# Designing a nanobody against an Lreu_0056 family protein

A glutamate sits on a strand directly after a run of arginines and lysines, placing a negative charge at the end of a strongly positive stretch. It marks the site studied here on an Lreu_0056 family protein from Limosilactobacillus. The binder is a 123-residue nanobody. Every structure and binding effect described here is a computational prediction, not a measurement.

Target sequence: MQETSQKSRLRLTDQQLSILVGLAMDPKWLTEQLNSNQLVYGVIKPSDTVPKGIGENESFLIAAGERQRIIYFSVNEDQTVEIKDSQNNQIRRKKEVTVKQLVRRFYQTSKQQQQVNELVSELRTE

Starting nanobody: QVQLVESGGGLVQAGGSLRLSCAASGRTSSIFAMGWFRQAPGKERESVAAIIWSTGRTHYADSVKGRFTISRDNSKNTVYLQMNSLKPEDTAVYYCAANDEYWSDDPNDYDYWGQGTQVTVSS

The predicted pose of the binder on its target:
Amino acid sequence: MQETSQKSRLRLTDQQLSILVGLAMDPKWLTEQLNSNQLVYGVIKPSDTVPKGIGENESFLIAAGERQRIIYFSVNEDQTVEIKDSQNNQIRRKKEVTVKQLVRRFYQTSKQQQQVNELVSELRTE
Amino acid sequence: QVQLVESGGGLVQAGGSLRLSCAASGRTSSIFAMGWFRQAPGKERESVAAIIWSTGRTHYADSVKGRFTISRDNSKNTVYLQMNSLKPEDTAVYYCAANDEYWSDDPNDYDYWGQGTQVTVSS
Repeated sequence: MQETSQKSRLRLTDQQLSILVGLAMDPKWLTEQLNSNQLVYGVIKPSDTVPKGIGENESFLIAAGERQRIIYFSVNEDQTVEIKDSQNNQIRRKKEVTVKQLVRRFYQTSKQQQQVNELVSELRTE
Repeated sequence: QVQLVESGGGLVQAGGSLRLSCAASGRTSSIFAMGWFRQAPGKERESVAAIIWSTGRTHYADSVKGRFTISRDNSKNTVYLQMNSLKPEDTAVYYCAANDEYWSDDPNDYDYWGQGTQVTVSS
């Protein structure tokens, strides 16, 4: 008899995770771009031009109309998130954090969850 | 709290090797990532190498890849930085640092620091 070990695990949408990544890297920038309806979430396509060190299938957050700042991220199989903050087509800052730690910091309480989901409602998808 | 103590710095000729140690004490069970930064005179502190405590995953600055190796002693709360093929450009004060929540290449994201150990590479 085998039992499932993750009955209470939190399941995030791609958009929710992208907002948590943005909060971890630059909450002021994130909220400013969302409030002006400028923040776009997407996934890198083979035809996209990216900075050195950015692979295929990475996710990104970008301000529409301003291509100077892009936050790239990907989730590893061990549930760690690698984040690369790009300015002027150069990676300027890197971070690695677990999904559990992002949830703990930004998505633990009902109030935090409501706030994140309000931000997701302002996020544009490509 | 976590205390960090570096050792192993010194003077070495270009092409030589040096091994740095950083011992952690205190509440070391909370460490997520531990590693090394360096600062040369007149320059900003920069990331060199780090190891993720639970997974063993490593991060290296591009300038040291293939020359430096970070490792952890499983029986101790100690990390080592093996520095091979040293260049005069590696001359700096080397600082051990630790973070409880994530790894970052940004020195402003770290609360725990050692006092630093001087590495001088002569030509």

Numbering runs sequentially along each chain rather than following an antibody scheme. Each design makes a replacement in the nanobody and is compared with the parent, the best design up to that point.

## 1. W103H

Problem: In the binder's CDR3 loop, W103 lies against target K94, K95 and E96, and its backbone hydrogen-bonds to that of E96. What happens with W103H, which offers a smaller, more polar ring?

Solution: The predicted effect is strongly negative. No reliable bound arrangement emerges, so there are no new contacts to inspect. Histidine can make the same backbone bond, which suggests that the broad tryptophan side chain is what holds the loop against the strand.

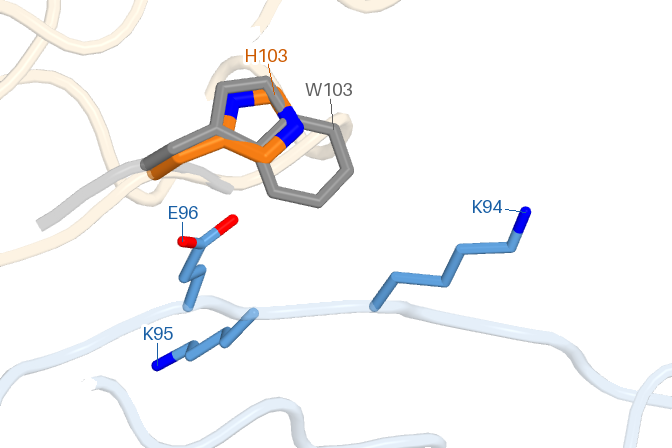
W103H beside target K94, K95 and E96, with the old side chain gray, the new one orange and target residues blue. The close-ups each come from a single predicted structure, whose polar contacts are dashed; the description keeps to bonds found in a majority of the models.

## 2. S104P

Problem: The next CDR3 residue, S104, rests against target K95. How does the rigid ring introduced by S104P fare here?

Solution: This replacement is computed to be highly unfavorable, and the complex cannot be modelled with confidence. Proline restricts the backbone and removes its amide hydrogen. That may distort a segment whose flanking residues, W103 and D105, bond to the target's backbone.

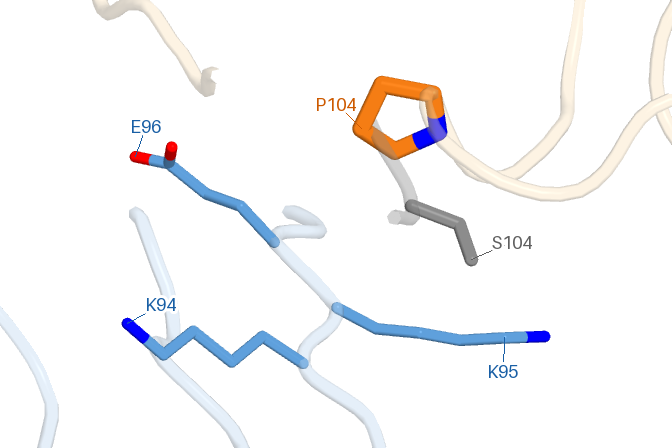
S104P with target K94, K95 and E96.

## 3. R57Q

Problem: In CDR2, R57 forms salt bridges with target D78 and E96, leans on E96 and hydrogen-bonds to T80. What follows from R57Q, which keeps a polar side chain but removes the charge?

Solution: The predicted effect is negative by a wide margin. Q57 only grazes E96, and a new hydrogen bond from binder Y102 to target K95 does not make up the loss. This acidic patch probably needs arginine's reach and positive charge.

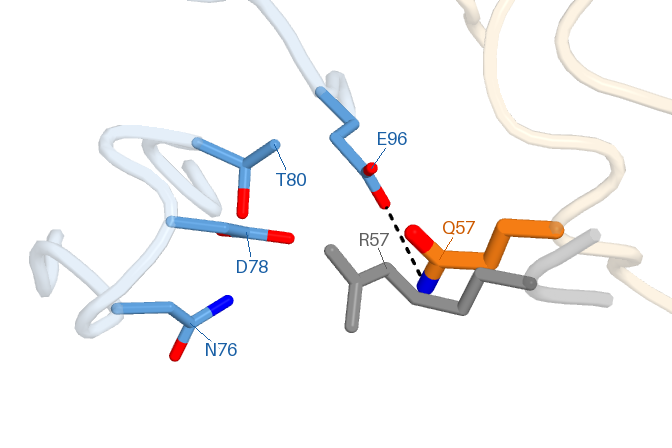
R57Q with target N76, D78, T80 and E96.

## 4. D106Y

Problem: D106 in CDR3 touches target R93 and forms a salt bridge with it. What does D106Y do by exchanging the acid for an aromatic ring?

Solution: The predicted effect is neutral, and the parent stays. Y106 lies against R93 without a salt bridge, while binder H59 gains packing against target E96. Either the charge pair contributes little or the new packing compensates for it.

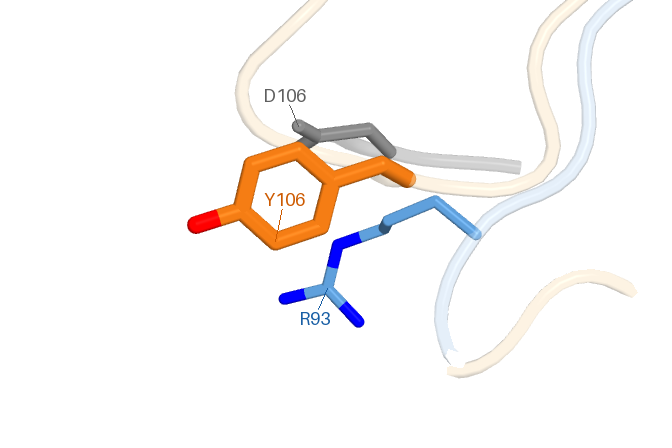
D106Y next to target R93.

## 5. R57P

Problem: The parent's R57 reaches target D78, T80 and E96. What is the effect of the compact, cyclic side chain in R57P?

Solution: It is computed to be unfavorable. Like glutamine, proline keeps only a faint contact with E96, again suggesting that the lost salt bridges matter. The contacts do not explain why proline costs less than glutamine.

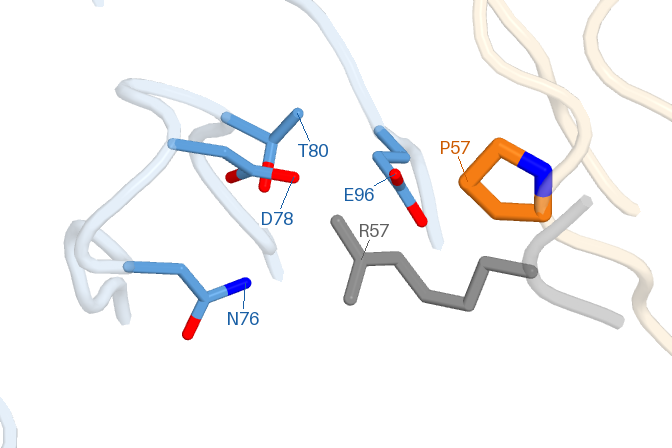
R57P with target N76, D78, T80 and E96.

## 6. D105N

Problem: D105 in CDR3 sits against target R93 and K94 and hydrogen-bonds to the K94 backbone, including through its own backbone. How does D105N, with a similar shape and no charge, compare?

Solution: The predicted effect is positive, and this design becomes the parent. N105 makes the same contacts, so they do not explain the gain. The aspartate has no salt bridge despite its basic neighbors, and a neutral amide may simply be easier to draw out of water into the interface.

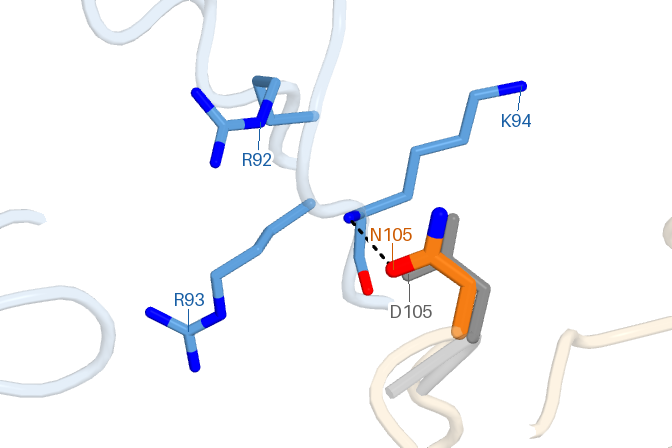
D105N alongside target R92, R93 and K94.

## 7. I52L

Problem: In the parent, which now carries D105N, I52 of CDR2 rests on target E96. Does moving the side chain's branch point with I52L make a difference?

Solution: The computed effect is neutral, so isoleucine is retained. L52 also rests on E96, while binder F32 trades contact with target Q101 for V97. The two similarly sized hydrophobic residues appear to fill this space equally well.

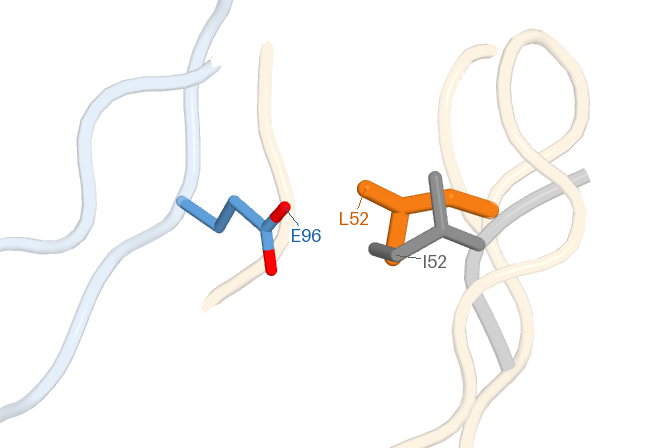
I52L beside target E96.

## 8. F32Y

Problem: F32 in CDR1 lies against target T98 and Q101 in the parent. What comes of adding a hydroxyl to its ring with F32Y?

Solution: The replacement is computed to be favorable and is carried forward with D105N. Y32 keeps the T98 contact, gives up Q101 and gains a hydrogen bond to E96. The ring probably places the hydroxyl within reach of this glutamate, which binder R57 and H59 already engage.

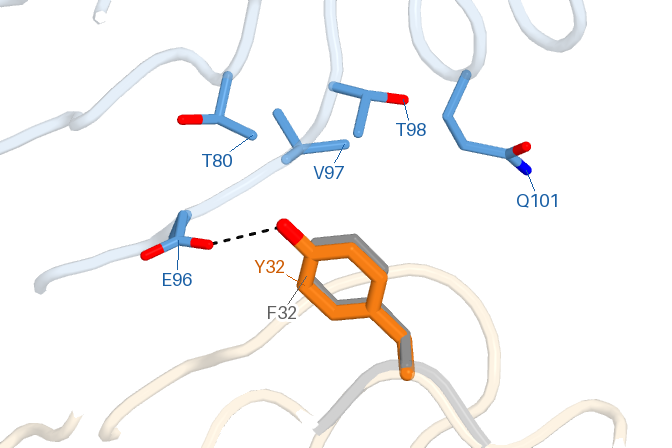
F32Y with target T80, E96, V97, T98 and Q101.

## 9. Y32S

Problem: Y32 now hydrogen-bonds to target E96 and touches T98. How does Y32S, a hydroxyl on a much shorter side chain, perform?

Solution: The predicted effect is sharply negative. S32 makes no lasting contact with the target, although binder E101 regains a backbone hydrogen bond to target Q101. The ring, shared by phenylalanine and tyrosine, seems necessary to span the gap.

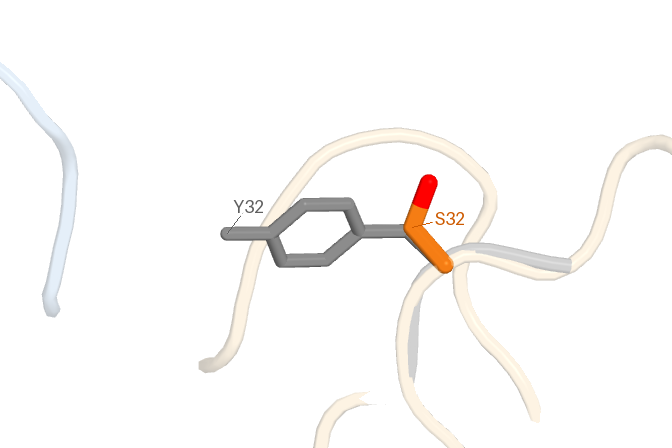
Y32S, shown with the parent laid onto the new pose.

## 10. W103R

Problem: W103 still lies along target K94, K95 and E96, bonded to the E96 backbone. What does W103R do with a long, positive side chain near both the lysines and the glutamate?

Solution: The computed effect is very unfavorable, and the binder's placement becomes uncertain. As with histidine, losing tryptophan's broad surface is the likely cause. Repulsion from the lysines could add to the cost.

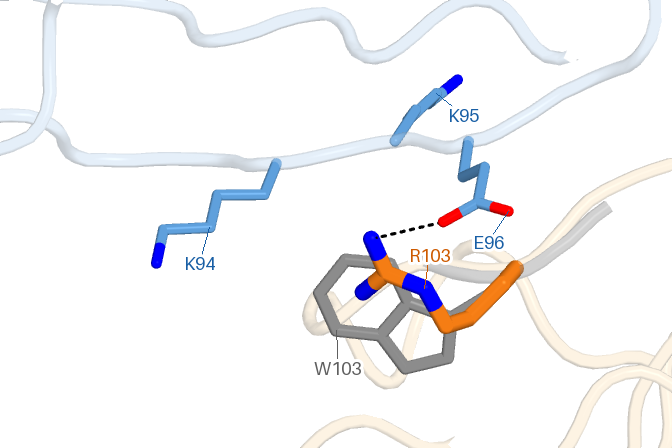
W103R with target K94, K95 and E96.

## 11. E101H

Problem: Binder E101 in CDR3 touches target Q101 and forms a salt bridge with R105, both in a helix. What changes with E101H?

Solution: The predicted effect is about neutral, and the parent is unchanged. H101 loses the salt bridge and merely brushes V97 and Q101. This charge pair therefore seems to add little, perhaps because water competes for both partners.

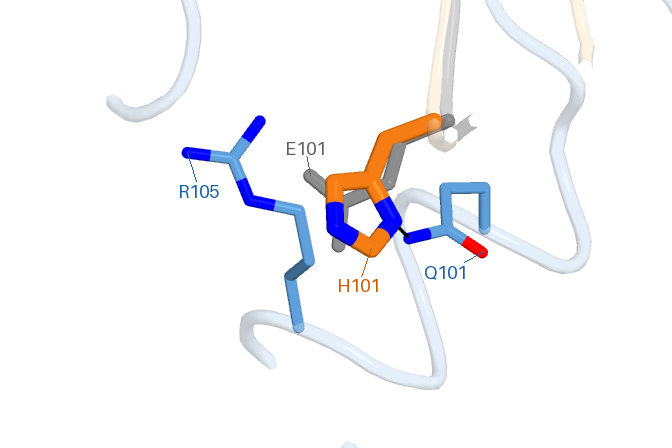
E101H near target Q101 and R105.

## 12. W103S

Problem: The contacts of W103 with target K94, K95 and E96 involve both packing and a backbone bond. What happens when W103S puts a small polar residue there?

Solution: Here the predicted effect is strongly negative, with no dependable model of the complex. Histidine, arginine and serine differ in size and charge yet give the same result, pointing to the large indole ring itself as the requirement.

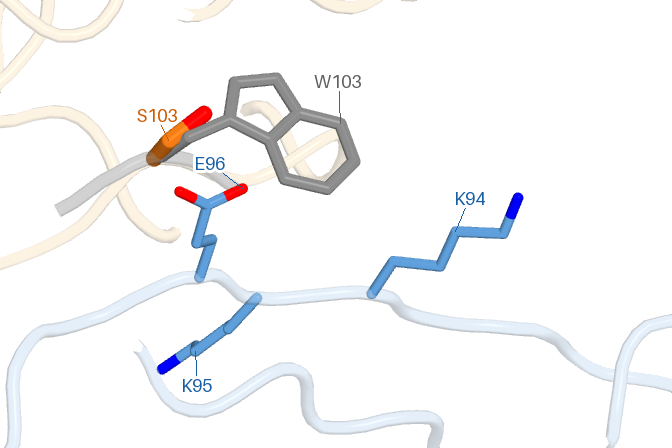
W103S with target K94, K95 and E96.

## 13. Y102R

Problem: Y102 in CDR3 nestles against target K95 and V97. How does Y102R, replacing the ring with a flexible, charged chain, affect the prediction?

Solution: It is computed to be markedly unfavorable. R102 still touches V97 but brings its positive charge close to target K95 and R105. Repulsion, together with lost aromatic packing against K95, is the likely explanation.

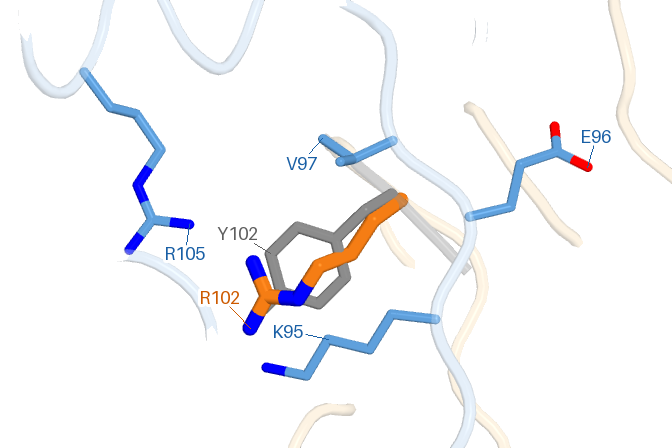
Y102R among target K95, E96, V97 and R105.

## 14. S104D

Problem: S104 touches target K95, with R93 nearby. What is the effect of placing a negative charge there with S104D?

Solution: The predicted effect is negative. D104 keeps the K95 contact and adds salt bridges to R93 and K95, so the contacts alone do not explain the loss. Burying the charge or disturbing the loop may cost more than the bridges return. Taken with proline, this suggests a position suited to a small, neutral residue that leaves the backbone free.

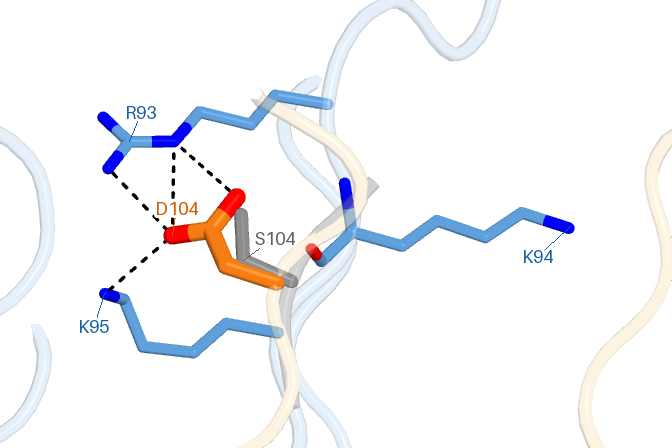
S104D with target R93, K94 and K95.

## 15. D109S

Problem: D109 in CDR3 forms a salt bridge with target K95. What does the shorter, uncharged side chain of D109S do?

Solution: The effect is computed to be neutral, and aspartate stays. S109 has no persistent contact with the target, so the bridge appears dispensable when removed on its own.

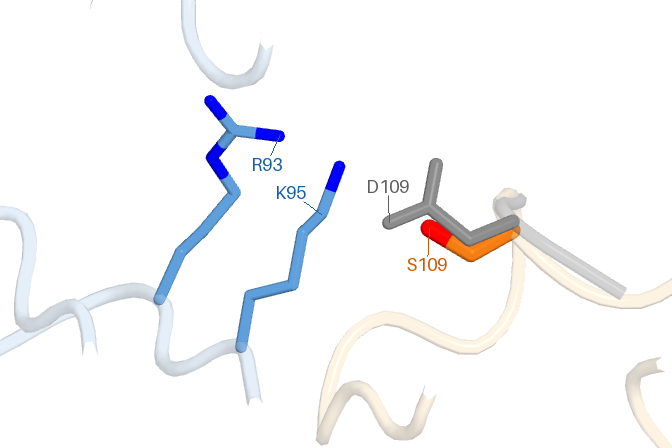
D109S with target R93 and K95.

## What this target wants

The best design is F32Y+D105N. Its predicted effect relative to the start is strongly positive, and its interface is modelled with confidence.

Final nanobody: QVQLVESGGGLVQAGGSLRLSCAASGRTSSIYAMGWFRQAPGKERESVAAIIWSTGRTHYADSVKGRFTISRDNSKNTVYLQMNSLKPEDTAVYYCAANDEYWSNDPNDYDYWGQGTQVTVSS

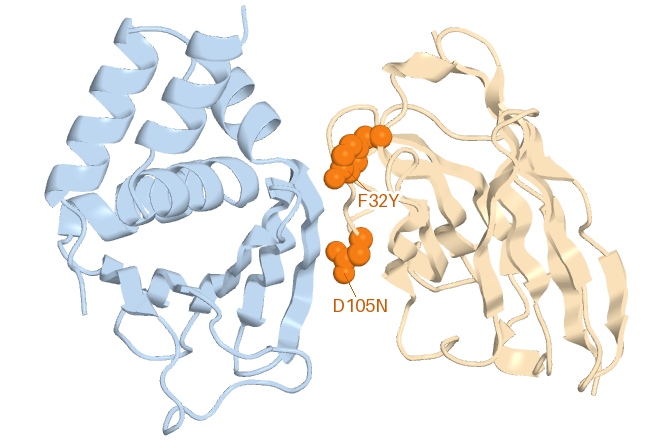
The whole final complex, with the target pale blue, the binder pale orange and the side chains that differ from the start as orange spheres.

The predictions favor a CDR3 laid along the target strand from R93 to V97, with backbone hydrogen bonds to K94 and E96. In the binder, that means tryptophan at 103, aromatic tyrosine at 102, small serine at 104 and neutral asparagine at 105.

They also favor surrounding target E96 with polar partners. Binder R57 supplies a long, positive side chain that also reaches D78, and Y32 supplies a hydroxyl on a ring. H59 hydrogen-bonds to E96 too, though its importance is untested. Isoleucine or leucine serves at 52, and the salt bridges from binder E101, D106 and D109 each appear individually expendable.

The predictions argue against replacing W103 or R57, removing the ring at 32, putting a positive charge at 102, or placing proline or aspartate at 104. Although the strand is rich in positive charge, they favor close packing and well-placed hydrogen bonds along it over extra acidic side chains.